The target is an RNase H type-1 domain-containing protein from Bacillales, and the sequence used may be just one domain of it. The binder is a helical minibinder of 72 residues.

Target sequence: MLEVYIDGASAGNPGPSGIGIFIKGEGHQLRFSEYIGIYDNHTTEFIALLRGLEEAQKLSKELISVRSDSQIVVAAVEKRYAKNPVFKELLDKALEIADTFDFFFIKWVPDSSNLTADQLARKAIIKQKDS

Starting binder: SEHERLLRKYAGERMAVTLRNYAAALRQVGPKRKRHLARILKAFTRSAAREGDISDEARDDIIGFIDAVVAE

Modelled complex:
């Protein structure tokens, strides 16, 4: 089983945005911190989902459990539906990857249970400013 | 059968969808792969109970369901 913690951060809505991905399990403990450009808060969370699944897919195809503090992302994945065209495009790509796993789960978690992914997302924004 | 009893117990709940998905996945594979997937799903179920996502009763029911499908 891989546990995939995802979070997005934006300095403004829209604003400079980063994503954090923390993957643990099956002998892995991997951290990704990526600046993604200028986005709103919700778009950033969907990008974090897609990127998290792309990285998880490289490591395992058995059981992937995603953790997100975004209610909108969790609901969209569970319903397999998003009305917003930008969210729909990102969601459809993410679901295509998720459908390659033997088992896929998503779970909402409070911010206090997602600190590592949050710190990675914020770090990406800070690194961009210091460049 | 035991798996049918559990599907009836959880009828109309999100749990019933989960149980059907587990059964479908386990039935698609040969005996060696089936036992491997069953171990993974049981470990995940025990972890979910420890994290408080499901009750101890739901944990035991899911594990029993997996065992019943493997024994078919």
């Amino acid at each position: 089983m891989l546990e995939v913690y995802i979070d997005g951060a934006s300095a403004g809505n829209p604003g400079p945005s980063g994503i954090g991905i923390f993957i643990k399990g099956e002998g892995h403990q991997l951290r990704f911190s990526e600046y993604i450009g200028i986005y709103d808060n919700h778009t950033t969370e969907f990008i974090a989902l897609l990127r998290g699944l792309e990285e998880a897919q490289k490591l395992s195809k058995e059981l992937i459990s995603v953790r997100s503090d975004s209610q909108i992302v969790v609901a969209a994945v569970e319903k397999r539906y998003a009305k917003n065209p930008v969210f729909k495009e990102l969601l459809d790509k993410a679901l295509e990857i998720a459908d390659t796993f033997d088992f896929f789960f998503i779970k909402w978690v409070p911010d206090s249970s997602n600190l590592t992914a949050d710190q990675l997302a914020r770090k990406a924004i800070i690194k961009q400013k210091d460049s | 059968s035991e798996h049918e009893r559990l599907l009836r117990k959880y009828a109309g709940e999100r749990m019933a969808v989960t149980l059907r998905n587990y059964a479908a996945a386990l039935r698609q594979v040969g005996p060696k792969r089936k036992r491997h997937l069953a171990r993974i799903l049981k470990a995940f179920t025990r972890s979910a109970a420890r994290e408080g996502d499901i009750s101890d009763e739901a944990r035991d029911d899911i594990i029993g369901f997996i065992d019943a499908v493997v024994a078919e």

The site of interest is mostly a surface of β-strands, with adjoining loops and a little helix. All structures here are computed, and so is every verdict on whether a change strengthens, weakens or preserves binding; nothing is measured. Each mutant is built from and compared with the working design, the best so far. At first that is the starting binder, which the modelling cannot place reliably on the target.

## Mutant 1

R14K in helix 2, together with R33L, F44Y and E51L in helix 3, is predicted to leave binding about the same. The mutant does find a position. Its Tyr44 lies against the target's Pro14, Ile38, Tyr39 and Asp40 and hydrogen-bonds to Thr43, using the hydroxyl that distinguishes tyrosine from phenylalanine or perhaps its backbone. The binder's Lys14 meets Gln128, Leu33 meets Pro85, and Leu51 grazes Pro14. These contacts bring no overall gain, so the starting binder stays.

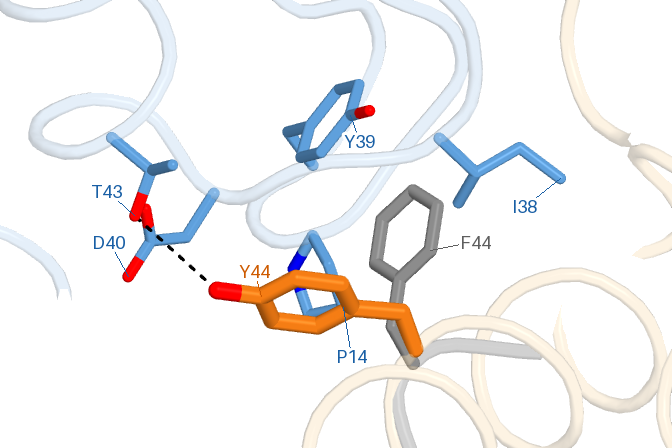
F44Y near the target's Pro14, Ile38, Tyr39, Asp40 and Thr43, with the old binder overlaid on the new pose; close-ups show old side chains gray, new ones orange and target residues blue. Throughout, dashed lines are the polar contacts of just the one model drawn; the description keeps to bonds found in a majority of the models.

## Mutant 2

Pairing R14K in helix 2 with L41W in helix 3 is predicted to diminish binding. One mutation keeps a positive charge and the other adds considerable bulk, but neither design docks convincingly, so contacts cannot explain the loss.

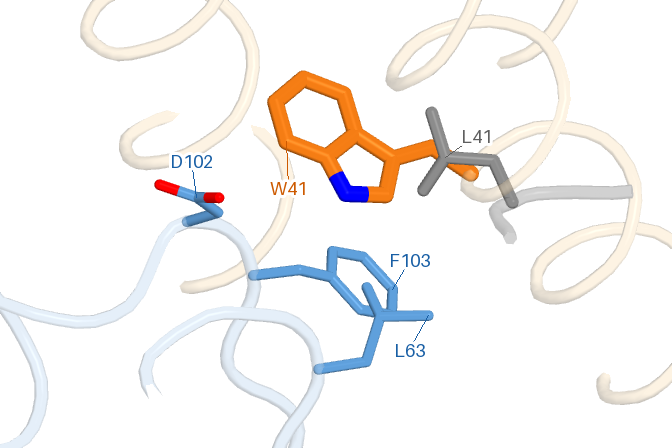
L41W with the target's Leu63, Asp102 and Phe103.

## Mutant 3

R14Y alone is predicted to be damaging. It trades a flexible cation on helix 2 for an aromatic ring. The charge may matter, though there is no dependable interface to check that against.

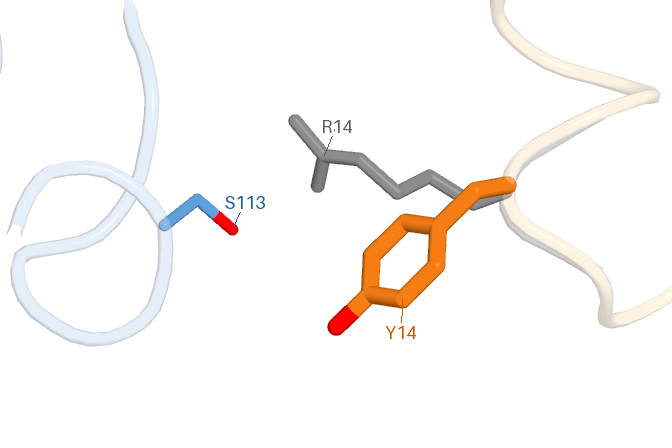
R14Y and the target's Ser113, with the old binder overlaid on the new pose.

## Mutant 4

With H36R and A38G, both in helix 3, predicted binding falls. Glycine tends to loosen a helix, but the placement remains uncertain and the two effects cannot be separated.

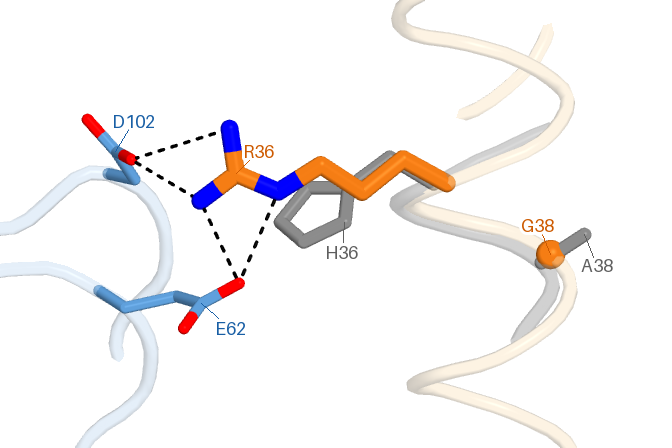
H36R and A38G near the target's Glu62 and Asp102, with the old binder overlaid on the new pose.

## Mutant 5

S47D is predicted to diminish binding. It puts a negative charge on helix 3, and again there are no trustworthy contacts to interpret.

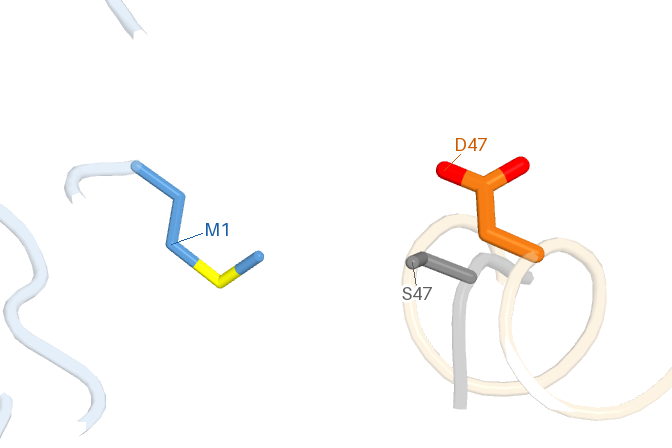
S47D with the target's Met1.

## Mutant 6

I40V and F44R together are predicted to be damaging. Helix 3 loses hydrophobic surface at both positions, and the binder still has no settled position. The starting sequence remains the working design.

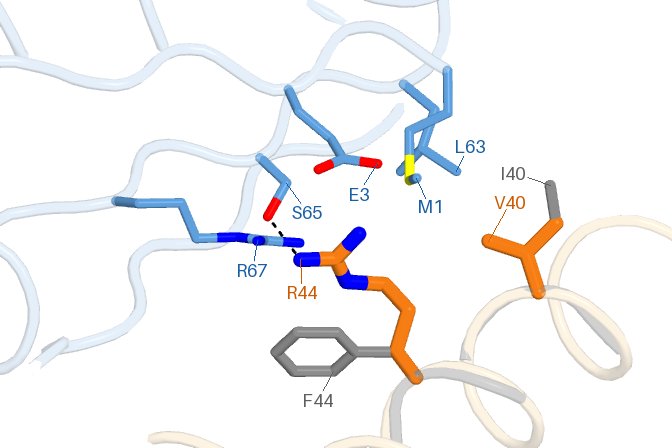
F44R and I40V near the target's Met1, Glu3, Leu63, Ser65 and Arg67, with the old binder overlaid on the new pose.

## Mutant 7

The combination of A11S and V29S in loops, T18R in helix 2 and S47K in helix 3 is predicted to boost binding. The binder now settles on the strands. Its Arg18 rests on the target's Phe105, while Lys47 lies against Met1 and forms a salt bridge with Glu3. Neither new serine makes a lasting contact.

Lysine suits this spot because its hydrocarbon stem can lie along methionine while its tip reaches the acid. That same acid could explain why aspartate fared poorly at 47. No single mutation can claim the gain, and all four pass into the working design.

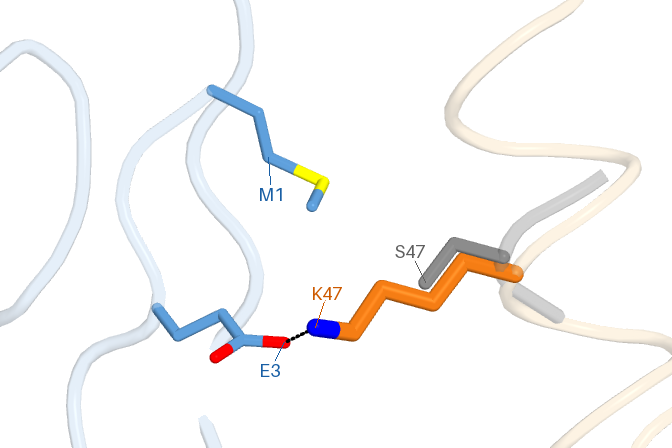
S47K with the target's Met1 and Glu3.

## Mutant 8

R18Y and N21V in helix 2, F44L in helix 3 and D53F in a loop are predicted to diminish binding sharply. In the working design, Arg18 rests on the target's Phe105, Asn21 brushes Phe103, Phe44 covers Met1, Leu63 and Phe105, and Asp53 pairs with Lys107. The mutant loses its defined position, plausibly because it gives up both a salt bridge and a broad aromatic contact.

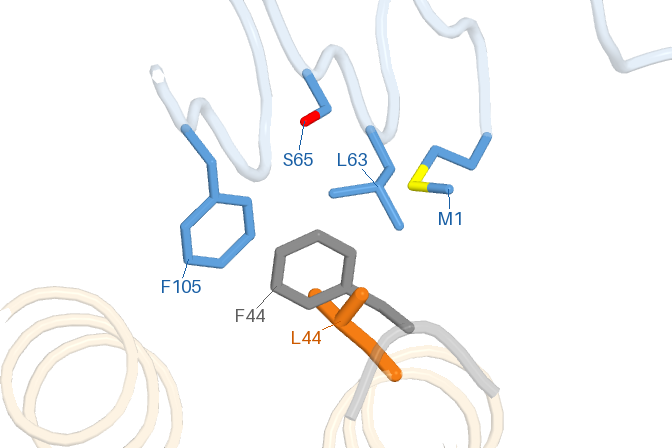
F44L with the target's Met1, Leu63, Ser65 and Phe105.

## Mutant 9

A25L in helix 2, with L37F, F44K and E51G in helix 3, is predicted to be severely damaging. Beforehand, the binder's Ala25 sits against the target's Phe103, Leu37 lightly touches Asp102 and Phe103, and Glu51 bridges to Arg67 and Lys107, despite lying near the like-charged Glu3. No reliable docking survives. Crowding around Phe103, a charge in Phe44's hydrophobic seat and the lost salt bridges could all contribute.

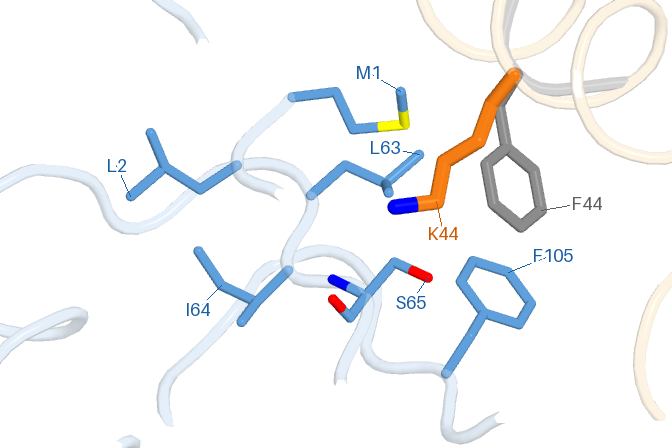
F44K overlaid on the earlier pose, with the target's Met1, Leu2, Leu63, Ile64, Ser65 and Phe105.

## Mutant 10

Predicted binding drops with R33H and K47V, both in helix 3. The binder's Arg33 had paired with the target's Asp102, and Lys47 with Glu3 while touching Met1. Valine is uncharged and histidine mostly so, and both are shorter, which may be why the placement becomes uncertain. Mutant 7 remains the working design.

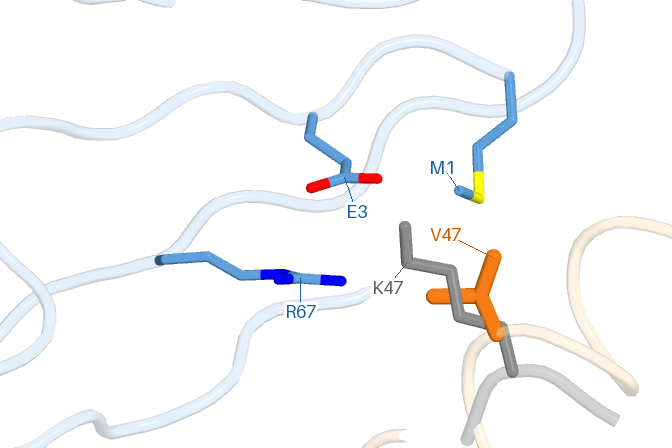
K47V with the target's Met1, Glu3 and Arg67.

## Mutant 11

E13N in a loop and A25G in helix 2 are predicted to be advantageous. The contacts do not show why. Position 13 has no steady partner either way, and Gly25 only skims the target's Phe103, where alanine sat against it. The binder also loses Lys47's contact with Met1 and Glu51's salt bridge to Arg67. Both mutations are carried forward.

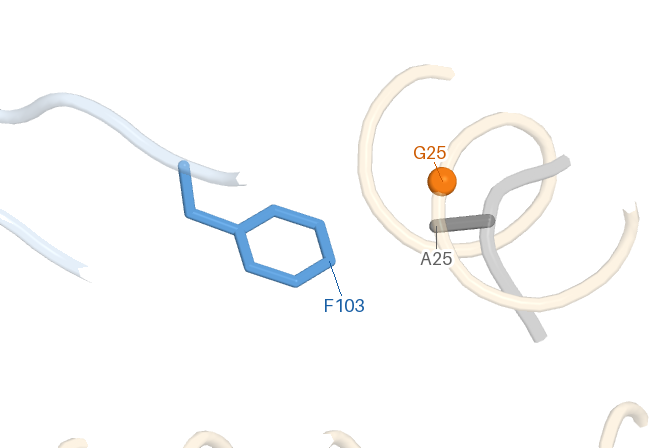
A25G with the target's Phe103.

## Mutant 12

R33N with L41T, both in helix 3, is predicted to diminish binding greatly. In the working design, Arg33 reaches two target acids, Glu62 and Asp102, and Leu41 lies on Phe103. Asparagine cannot make those salt bridges, and threonine offers the ring less hydrophobic surface. The modelling can no longer place the binder with confidence.

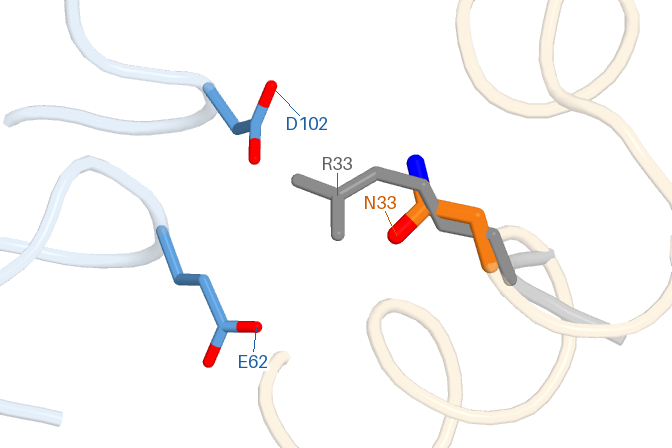
R33N overlaid on the earlier pose, with the target's Glu62 and Asp102.

## Mutant 13

K34R is predicted to be tolerated, with essentially no change. This helix 3 position keeps its charge and has no persistent target contact with either side chain. The mutation is not retained here.

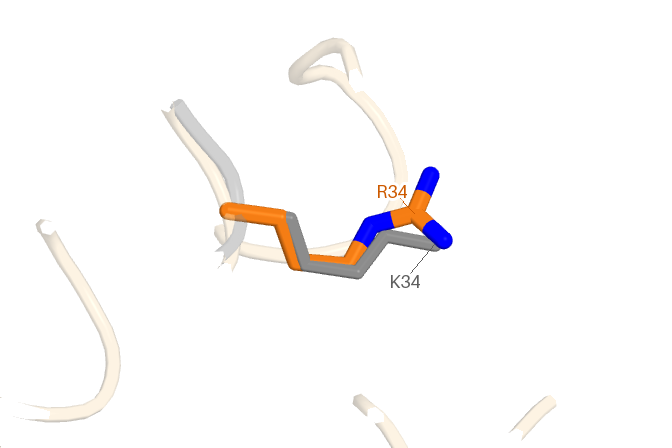
K34R, with no target residue close enough to draw.

## Mutant 14

Combining R33I and F44V in helix 3 is predicted to be highly damaging, and the docking becomes unreliable. Isoleucine cannot replace Arg33's salt bridges to the target's Glu62 and Asp102. Valine is probably too small to span Met1, Leu63 and Phe105 as the binder's Phe44 does.

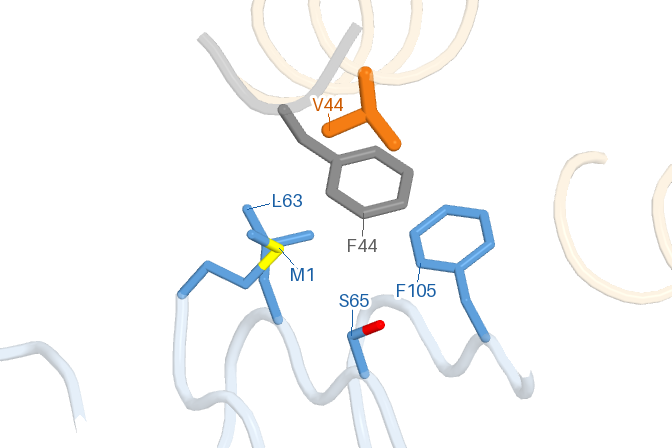
F44V with the target's Met1, Leu63, Ser65 and Phe105.

## Mutant 15

R14S and R18H in helix 2, plus L37F and L41G in helix 3, bring a steep fall in predicted binding. All four replace interface residues. Arg14 pairs with the target's Glu78, Arg18 lies on Phe105, Leu37 meets Asp102 and Phe103, and Leu41 also meets Phe103. With both helices altered, the binder has no clear position, and the blame cannot be apportioned.

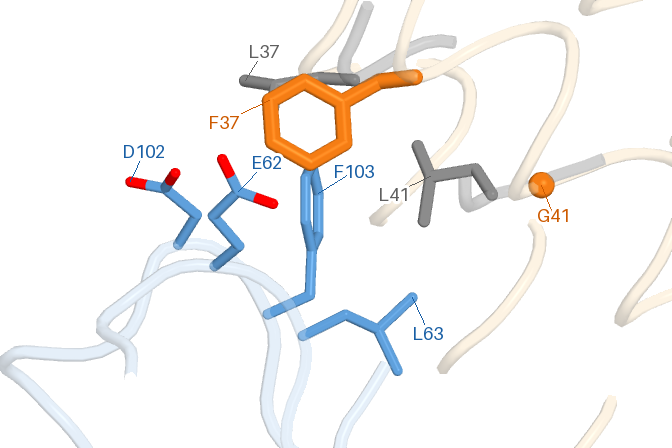
L37F and L41G with the target's Glu62, Leu63, Asp102 and Phe103.

## Mutant 16

R33Q and L41H in helix 3 are predicted to diminish binding markedly. As in mutant 12, the binder gives up a cation beside the target's Glu62 and Asp102 and a leucine on Phe103, and its placement dissolves. Neutral polar side chains seem poor substitutes for this pair, although neither position is tested alone.

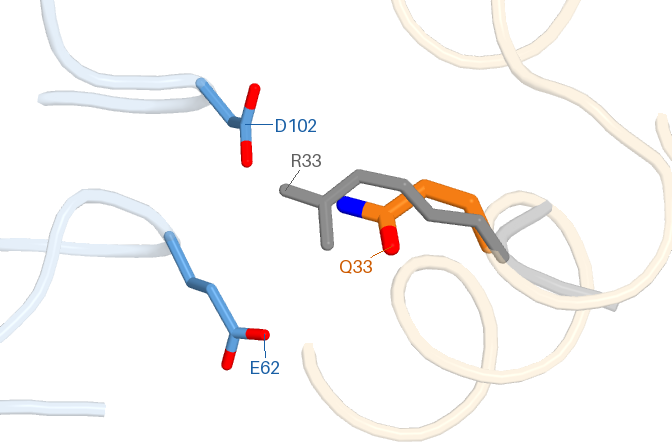
R33Q overlaid on the earlier pose, with the target's Glu62 and Asp102.

## Mutant 17

L19A, in helix 2, is predicted to boost binding substantially. Leu19 makes no steady target contact, yet the smaller Ala19 sits on the target's Phe105. The binder's Met15 gains contacts with Phe105 and Lys107, and Arg14 now lies against Glu78. The likely reading is that removing bulk lets helix 2 seat more closely on the strand. The gain belongs to this one mutation, which enters the working design.

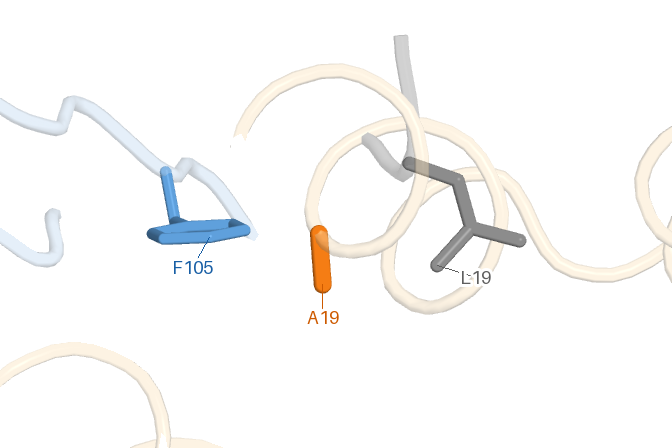
L19A and the target's Phe105, with the old binder overlaid on the new pose.

## Mutant 18

R20I in helix 2 with K34R in helix 3 is predicted to be advantageous. Neither position holds a target contact before or after, so the interface offers no explanation. K34R alone was neutral in an earlier background, which hints at a role for Ile20 without isolating it. Both are kept.

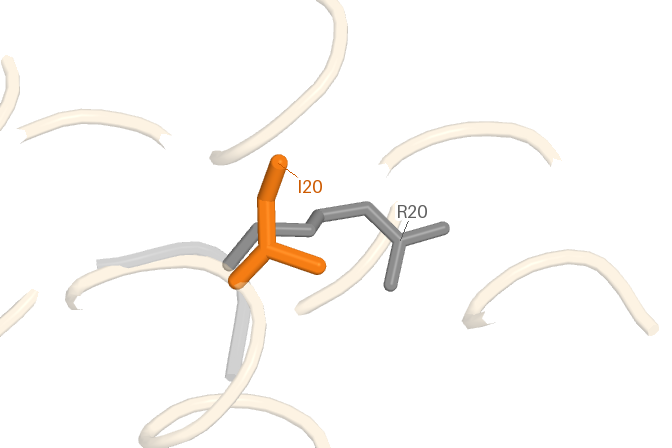
R20I, with no target residue close enough to draw.

## What the target wants

Mutant 18 is the best design overall, with a confidently modelled interface and far better predicted binding than the start. It carries A11S, E13N, T18R, L19A, R20I, A25G, V29S, K34R and S47K.

Final binder: SEHERLLRKYSGNRMAVRAINYAAGLRQSGPKRRRHLARILKAFTRKAAREGDISDEARDDIIGFIDAVVAE

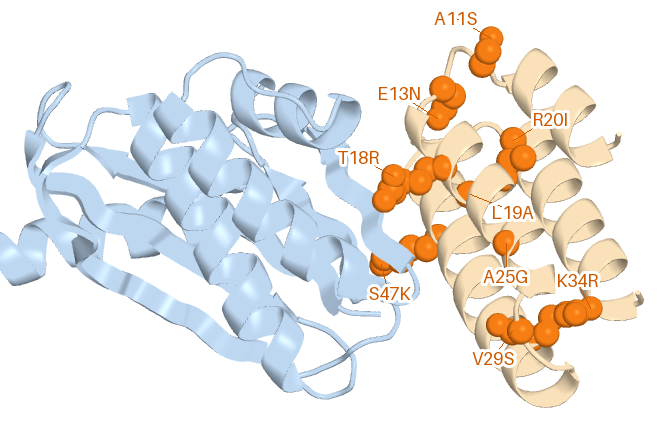
The final complex, with the target pale blue, the binder pale orange and side chains that differ from the start as orange spheres.

The predictions favor close hydrophobic coverage of the target's Phe103, Phe105, Leu63 and Met1. Helix 3 supplies this through aliphatic Leu37, Ile40 and Leu41 and aromatic Phe44. Helix 2 adds Met15, a small Ala19, and Arg18 and Tyr22, which both lie on the aromatic patch and hydrogen-bond to the backbone of the target's Phe104.

Around that centre, the predictions favor complementary charges. The binder's Arg14, Arg33 and Lys47 pair with the target's Glu78, Asp102 and Glu3, respectively, and its His36 hydrogen-bonds to Glu62. The binder's Glu51 pairs with Arg67 and Lys107, though it remains close to Glu3, and Asp53 also engages Lys107.

The models argue against leucine's bulk at 19, an acid at 47 and tyrosine at 14. They also disfavor removing the charge at 33, or shrinking or polarizing 41 and 44, though that evidence comes only from combined mutations. The clearest single lesson is that a smaller side chain can improve the predicted fit, apparently by letting its neighbours reach the target.